# Editing a minibinder against a Methanoregula PIN domain protein

The target was a putative nucleic acid-binding protein from Methanoregula that contains a PIN domain.

Target sequence: MPEFSSCVIDTSVIIKALFSPSRKNAGVTYSRELKTHHSCIALLAALDDHGIEVILPRCGLIEIAAVSIRLSNSHNSKDICNEVENSYTLVPEDRVYETAMTIALDEGCPGFDTYFLALAELKSVPLFTDDAGMFRICQRRSIAAWLIRDLDPESLFTR

Starting binder sequence: MKKIFEKLGEPSEEEIEEMIETSPNNLLVLIAIQELYQNGESEAYEKLYEKFKKKVERRRKEKQ

Predicted complex (target, then binder):
């Protein structure tokens, strides 16, 4: 019965909660992406309802900003970043850099991913992601993790 | 409020207005408002977004 008071959330979960999938991809791809969109929202709501601290590296905010600007319908990118900063705990990179470098050398994963992984490893908290590659790295490193496509957020807090 | 998001991610204008007034989690409120924009509800989006911005600014001034 794992119980946690803090967690790390991959930037993609936040982005997928904020932006729905394109309707251009009708059929199975759209349905799967729409389900993921709703699961990301449900996860963030459930974490809030149970008072769980959401932690991410501060560089995640830069990624949120860049992605929100690149999406042409995101005129509120500054407000998004402000509310992420007001709602979640941002950890400066220098606190995790040495561990992030070790993970980069061990796993060869994208550079931003190393900070999320390092933060979860150092604080011994679960990580939530929609990226199967990041999830597999968590499994190899014994970091508690959840892959969004396999998650029913309601079940996280049932007795 | 997770029941609103569970049921299709399409909260009504009235439900979002209530969230603006009552919810302490502004990120979740902003996520709900964003659903209006993405569903093509441009007039409701602009109205509720302005209301949200006024709430955020008012609270910031009161904390200062």
């Amino acid at each position: 019965m794992p119980e946690f008071s803090s967690c790390v959330i991959d930037t993609s979960v936040i982005i997928k909660a904020l932006f729905s999938p394109s309707r251009k991809n009708a059929g199975v791809t759209y349905s799967r992406e729409l389900k993921t969109h709703h699961s990301c929202i449900a996860l963030l709501a459930a974490l809030d309802d149970h008072g769980i601290e959401v932690i991410l590296p501060r560089c995640g905010l830069i990624e949120i900003a860049a992605v929100s600007i690149r999406l042409s319908n995101s005129h509120n990118s500054k407000d998004i970043c402000n509310e992420v900063e007001n709602s979640y705990t941002l950890v400066p990179e220098d606190r995790v850099y040495e561990t992030a470098m070790t993970i980069a050398l061990d796993e060869g994963c994208p550079g931003f991913d190393t900070y999320f992984l390092a933060l979860a490893e150092l604080k011994s908290v679960p990580l939530f992601t929609d990226d199967a590659g990041m999830f597999r790295i968590c499994q190899r490193r014994s970091i508690a993790a959840w892959l969004i496509r396999d998650l029913d957020p309601e079940s996280l807090f049932t007795r | 409020m997770k029941k609103i998001f569970e049921k299709l991610g399409e909260p009504s204008e009235e439900e979002i207005e209530e969230m603006i007034e009552t919810s302490p989690n502004n990120l979740l409120v902003l996520i709900a408002i964003q659903e209006l924009y993405q569903n093509g509800e441009s007039e409701a989006y602009e109205k509720l977004y302005e209301k949200f911005k006024k709430k955020v600014e008012r609270r910031r001034k009161e904390k200062q």

All structures and outcomes here were computed rather than measured, and real binding may differ.

## Design 1: Lysine 63 to arginine

The binder's lysine 63, at the end of helix 4, had no lasting target contact and was changed to arginine. The variant was predicted to bind about as strongly as the parent, meaning the best design so far, here the starting sequence. Arg63 also stayed clear of the target, so exchanging one positive side chain for another probably mattered little. The edit was not kept.

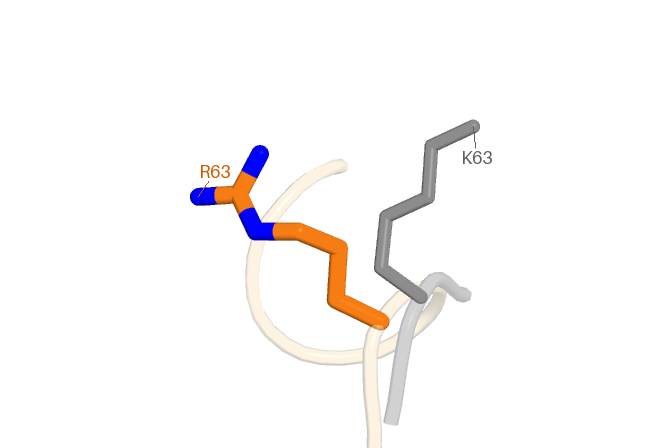
Lysine 63 to arginine, with the old side chain gray and the new one orange; target residues, blue in these close-ups, are too distant to appear. In every panel, a dashed line is a polar contact in that particular model; only those that persist from model to model count as bonds in the text.

## Design 2: Leucine 28 to alanine and lysine 53 to isoleucine

In binder helix 3, leucine 28, which rested against the target's Leu44, Ala45 and Asp48, became alanine. In helix 4, lysine 53, which formed a salt bridge with the target's Asp79, became isoleucine. With these edits, the predicted association deteriorated sharply, and both were discarded. No reliable bound arrangement emerged. Alanine offers less nonpolar surface and isoleucine cannot form a salt bridge, so either could have been responsible.

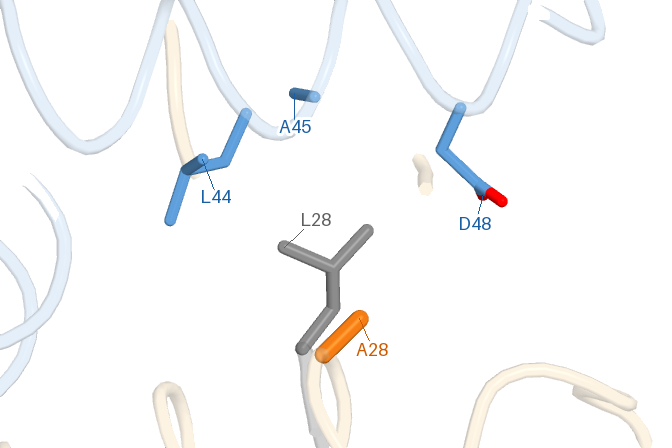
Leucine 28 to alanine, with the target's Leu44, Ala45 and Asp48.

## Design 3: Proline 24 to arginine and leucine 27 to tyrosine

Proline 24, in a binder loop with no stable target contact, became arginine. Leucine 27, in helix 3 against the target's Glu83, Val84, Ser87 and Tyr88, became tyrosine. The predicted outcome for engagement of the target was an improvement, and this design became the parent.

Arg24 formed no lasting contact. Tyr27 still touched the target's Glu83, Val84 and Tyr88, reached further to Ile14, Leu18 and Leu44, and hydrogen-bonded to the backbone of Ile14. Its own backbone bonded to the target's Ser87. The ring probably filled a largely nonpolar pocket while the hydroxyl found a polar partner, although the paired edits left the credit uncertain.

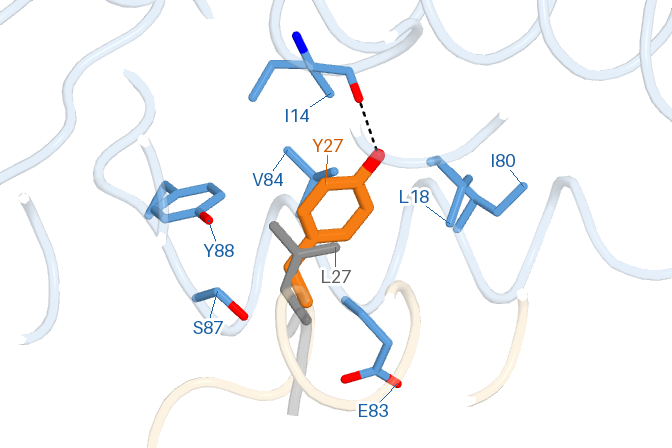
Leucine 27 to tyrosine, with target residues including Ile14, Leu18, Val84 and Tyr88.

## Design 4: Phenylalanine 52 to tyrosine

Phenylalanine 52, in binder helix 4, lay against the target's Glu83 and was changed to tyrosine. The modelled variant associated less readily than the parent and was set aside. Tyr52 preserved the packing and added a hydrogen bond to that glutamate, so the contacts did not explain the loss. Possibly the bond did not repay the cost of stripping water from the polar groups.

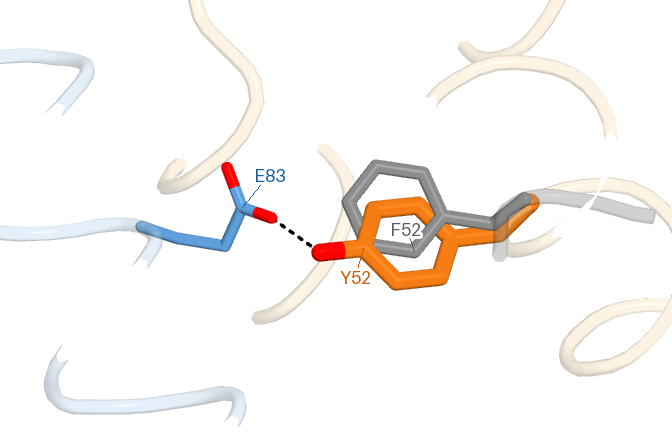
Phenylalanine 52 to tyrosine, beside the target's Glu83.

## Design 5: Lysine 2 to tyrosine and tyrosine 27 to lysine

The binder's lysine 2, near its amino terminus and touching the target's Asp49, became tyrosine. Tyrosine 27, in the pocket lined by the target's Ile14, Leu18 and Val84, became lysine. The variant was expected to bind far less strongly than the parent and was dropped. It could not be placed on the target with confidence. A charge in that nonpolar pocket was a plausible cause, though the edit at position 2 may have contributed.

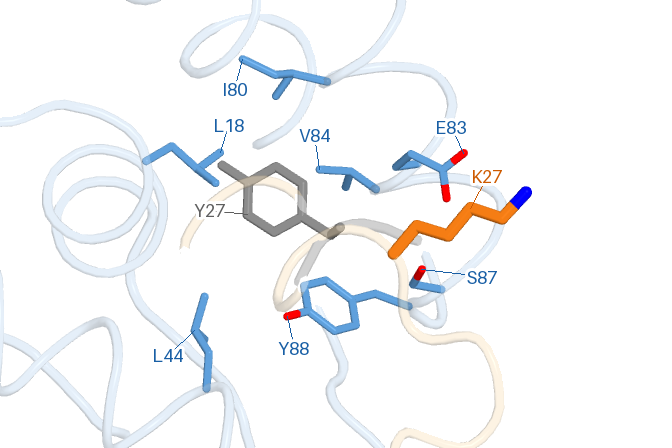
Tyrosine 27 to lysine, with target residues including Leu18, Leu44, Val84 and Tyr88.

## Design 6: Tyrosine 45 to arginine

Tyrosine 45, in binder helix 4, hydrogen-bonded to the target's His75 and was changed to arginine. With this edit, the computed association weakened, and the parent was retained. Arg45 found no steady partner, and the binder's Gln38 lost its contacts with the target's Phe19 and the Ser20 backbone. The rigid ring had probably presented a hydrogen-bonding group more reliably than flexible arginine could.

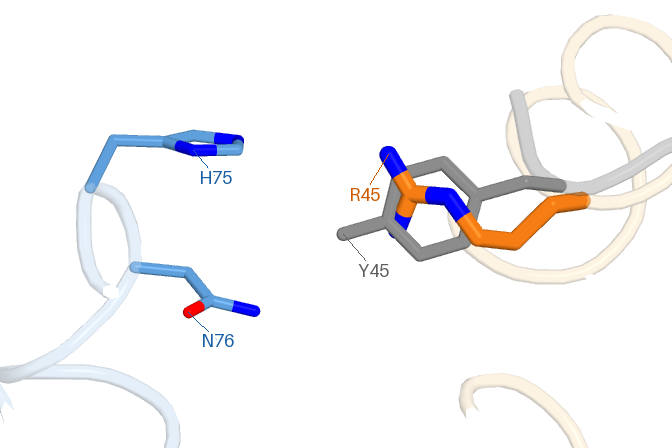
Tyrosine 45 to arginine, near the target's His75 and Asn76.

## Design 7: Glycine 9 to threonine

Glycine 9, in binder helix 1, only grazed the target's His38 and was changed to threonine. The result was a predicted gain in engagement, and the edit was carried into a new parent.

Thr9 settled against the target's His38 and Ile41. Nearby, the binder's Ile4 gained contact with the target's Ala45, and the binder's Phe5 with His38 and Ala42. Adding a small side chain apparently closed a gap and seated helix 1 more fully on the target.

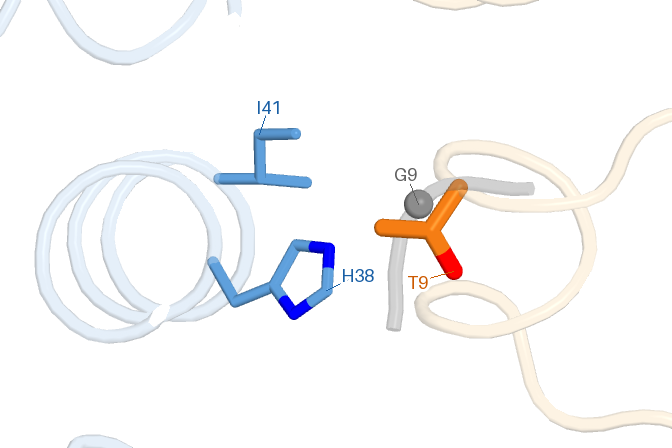
Glycine 9 to threonine, with the target's His38 and Ile41.

## Design 8: Asparagine 25 to serine and asparagine 26 to arginine

Asparagine 25, in the loop before binder helix 3, hydrogen-bonded to the target's Asp48 and Ser87 and became serine. Asparagine 26, which bonded to the target's Glu83 and, through its backbone, to Ser87, became arginine. The predicted complex formed less readily than the parent's, so neither edit was kept.

Ser25 only brushed its former partners. Arg26 lay against the target's Glu83 but formed no salt bridge, despite their opposite charges. Losing the hydrogen bonds at both positions was the likely cost.

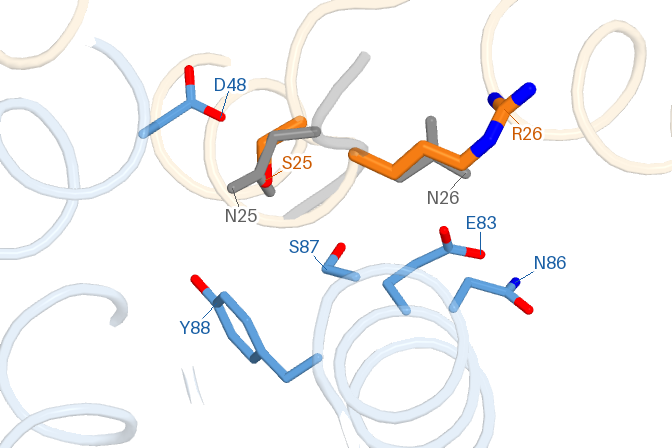
Asparagine 25 to serine and asparagine 26 to arginine, with target residues including Asp48, Glu83 and Ser87.

## Design 9: Glutamate 18 to lysine and asparagine 25 to serine

Glutamate 18, in binder helix 2 without a persistent target contact, became lysine. Asparagine 25, bonded to the target's Asp48 and Ser87, again became serine. The variant was predicted to bind less strongly than the parent and was not pursued. Lys18 remained out of contact, and Ser25 again scarcely reached the target. The repeated pattern suggested that serine was too short here, although it was never tested alone.

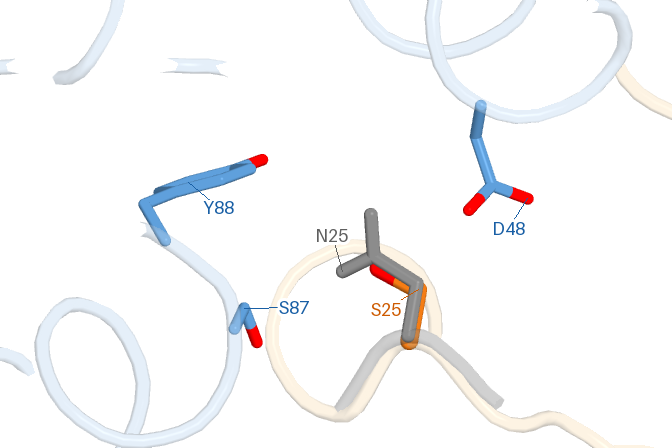
Asparagine 25 to serine, with the target's Asp48, Ser87 and Tyr88.

## Design 10: Isoleucine 4 to leucine and glutamate 35 to asparagine

Isoleucine 4, in binder helix 1 against the target's Ala45, became leucine. Glutamate 35, in helix 3 and hydrogen-bonded to the target's His37, became asparagine. With these edits, the modelled association fell steeply, and the parent stood.

The binder shifted on the target. Leu4 now met the target's Ser12 and Lys16, Asn35 only skimmed Asn76, and the binder's Asn25 lost its hold on Asp48. The missing histidine bond may have helped unseat the binder, but the two edits could not be separated.

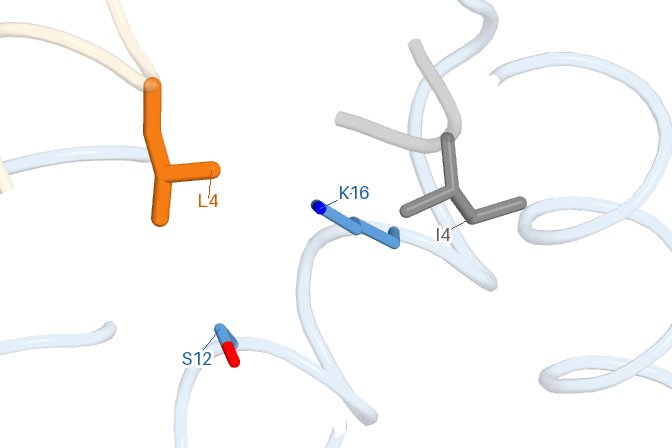
Isoleucine 4 to leucine, with the old binder overlaid on the new pose near the target's Ser12 and Lys16.

## Design 11: Phenylalanine 52 to methionine

The binder's phenylalanine 52, still against the target's Glu83, was changed to methionine. The predicted outcome for engagement was a large loss, and the edit was discarded. Met52 held no stable target contact, and the binder moved. Since tyrosine had preserved the contact at a smaller cost, this position appeared to need a rigid aromatic ring, preferably without a hydroxyl.

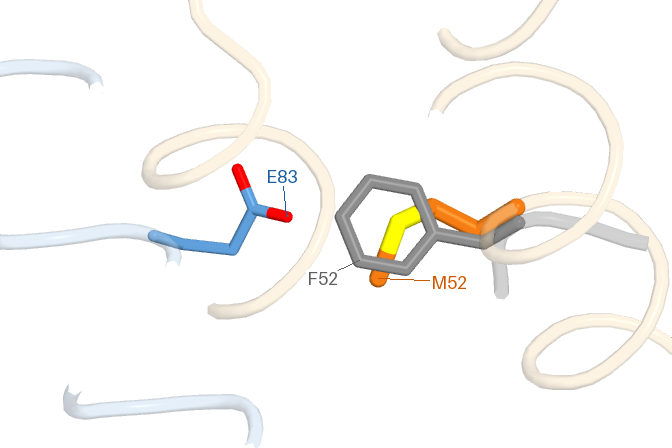
Phenylalanine 52 to methionine, beside the target's Glu83.

## Design 12: Glutamate 35 to aspartate

The binder's glutamate 35, bonded to the target's His37, was changed to aspartate. The variant was expected to associate less readily than the parent and was left behind. Asp35 had no lasting partner, and new contacts from the binder's Tyr37 and Tyr45 to the target's His75 evidently did not compensate. Aspartate keeps the charge but, like asparagine, is one carbon shorter, so reach probably mattered.

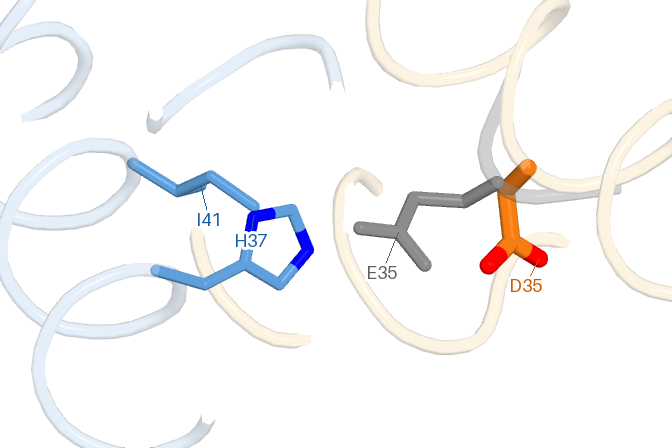
Glutamate 35 to aspartate, with the target's His37 and Ile41.

## Design 13: Asparagine 25 to tyrosine and tyrosine 27 to phenylalanine

The binder's asparagine 25, bonded to the target's Asp48 and Ser87, became tyrosine. Tyrosine 27, which filled its pocket and bonded to the target's Ile14 backbone, became phenylalanine. Predicted binding was much weaker than the parent's, and both edits were dropped.

Tyr25 made no steady contact with the target. Phe27 retained the packing but had no hydroxyl to offer the target's Ile14. Nonpolar fit alone thus seemed insufficient, though the loss could not be assigned to either position.

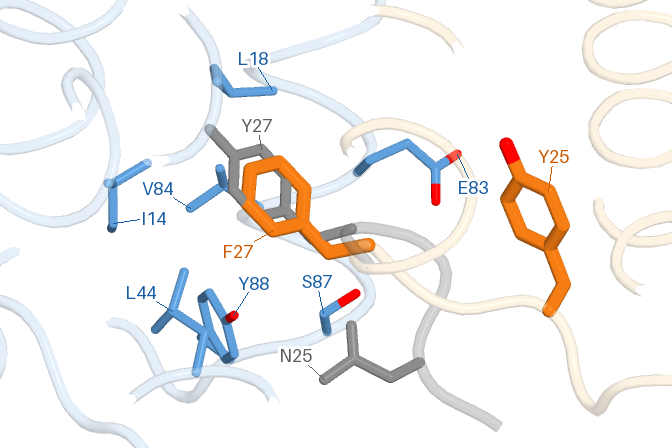
Asparagine 25 to tyrosine and tyrosine 27 to phenylalanine, with target residues including Ile14, Leu18, Ser87 and Tyr88.

## Design 14: Glutamine 34 to phenylalanine and lysine 55 to serine

Glutamine 34, in binder helix 3 against the target's Leu18, became phenylalanine. Lysine 55, in helix 4 with no regular target contact, became serine. With these edits, the computed association improved, and both passed into the new parent.

Phe34 kept the contact with the target's Leu18 and extended to Phe19, Asn76 and Ile80, whereas Ser55 stayed out of contact. An aromatic ring probably suited this mostly hydrophobic patch better than an amide, but neither edit was tested separately.

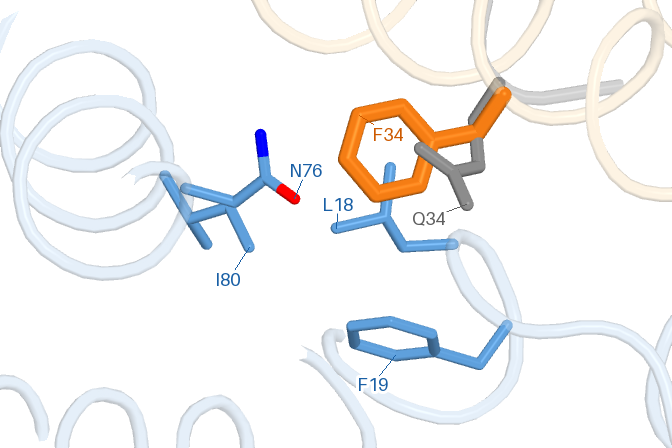
Glutamine 34 to phenylalanine, with the target's Leu18, Phe19, Asn76 and Ile80.

## Design 15: Tyrosine 49 to tryptophan and phenylalanine 52 to tyrosine

In binder helix 4, tyrosine 49, hydrogen-bonded to the target's Asn76 and Asp79, became tryptophan. Phenylalanine 52, against the target's Glu83, became tyrosine. The predicted effect on engagement was a loss, so the parent was unchanged.

Trp49 touched both former partners but bonded only to Asn76, perhaps because its ring nitrogen, unlike a hydroxyl, can only donate. Tyr52 again bonded to the target's Glu83. Because that edit had been unfavorable alone, tryptophan's share of the loss remained unclear.

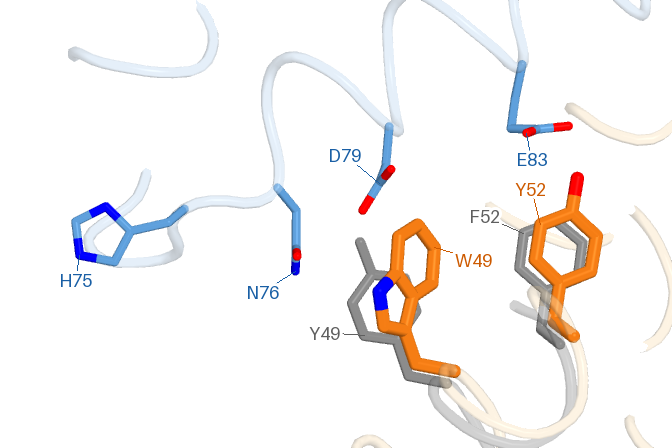
Tyrosine 49 to tryptophan and phenylalanine 52 to tyrosine, with the target's His75, Asn76, Asp79 and Glu83.

## Design 16: Phenylalanine 5 to glutamine and isoleucine 31 to tyrosine

Phenylalanine 5, in binder helix 1 against the target's His38, Ile41 and Ala42, became glutamine. Isoleucine 31, in helix 3 against the target's Ala17, Leu18 and Ile41, became tyrosine. The modelled variant associated far less readily than the parent and was discarded. No dependable placement was found. Glutamine may have given up hydrophobic packing, tyrosine may have crowded a snug site, or both.

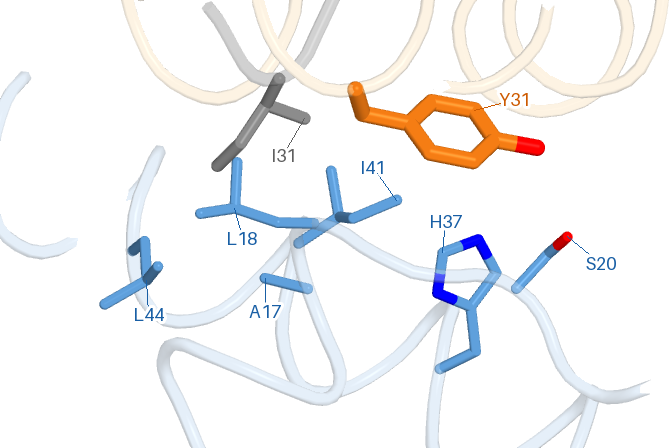
Isoleucine 31 to tyrosine, with target residues including Ala17, Leu18 and Ile41.

## The final design

Design 14 was the best overall, with a confidently modelled interface and far stronger predicted binding than the start. It carried the binder residues Thr9, Arg24, Tyr27, Phe34 and Ser55.

Final binder sequence: MKKIFEKLTEPSEEEIEEMIETSRNNYLVLIAIFELYQNGESEAYEKLYEKFKKSVERRRKEKQ

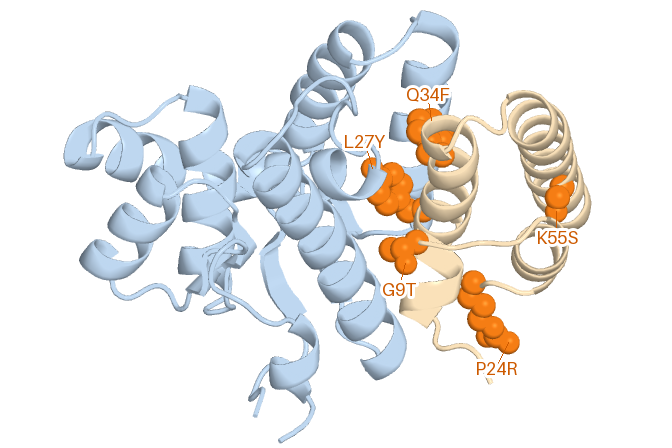
The final complex, with the target pale blue, the binder pale orange and side chains that differ from the start as orange spheres.

## What this target wants from a binder

The predictions favored a hydrophobic core on binder helix 3. Tyr27 filled the pocket around the target's Ile14, Leu18 and Val84 while bonding to its backbone, and Phe34 covered the patch around Phe19 and Ile80. The aliphatic Leu28, Leu30 and Ile31 completed this surface. On helix 1, Phe5 and a small side chain, Thr9, covered the target's His38 and Ile41, while helix 4 favored phenylalanine at position 52 against the target's Glu83.

Around this core, the predictions favored polar side chains long enough to meet their target partners: Asn25 for Asp48 and Ser87, Asn26 for Glu83, Glu35 for His37, Tyr45 for His75 or Asn76, and Tyr49 for Asn76 and Asp79.

They argued against shortening binder position 35, placing arginine at 45, or using tyrosine or methionine at 52. Less certainly, because the edits were paired, they disfavored replacing Asn25, putting a charge at 27 or removing its hydroxyl, shrinking 28, enlarging 31, or making 5 polar.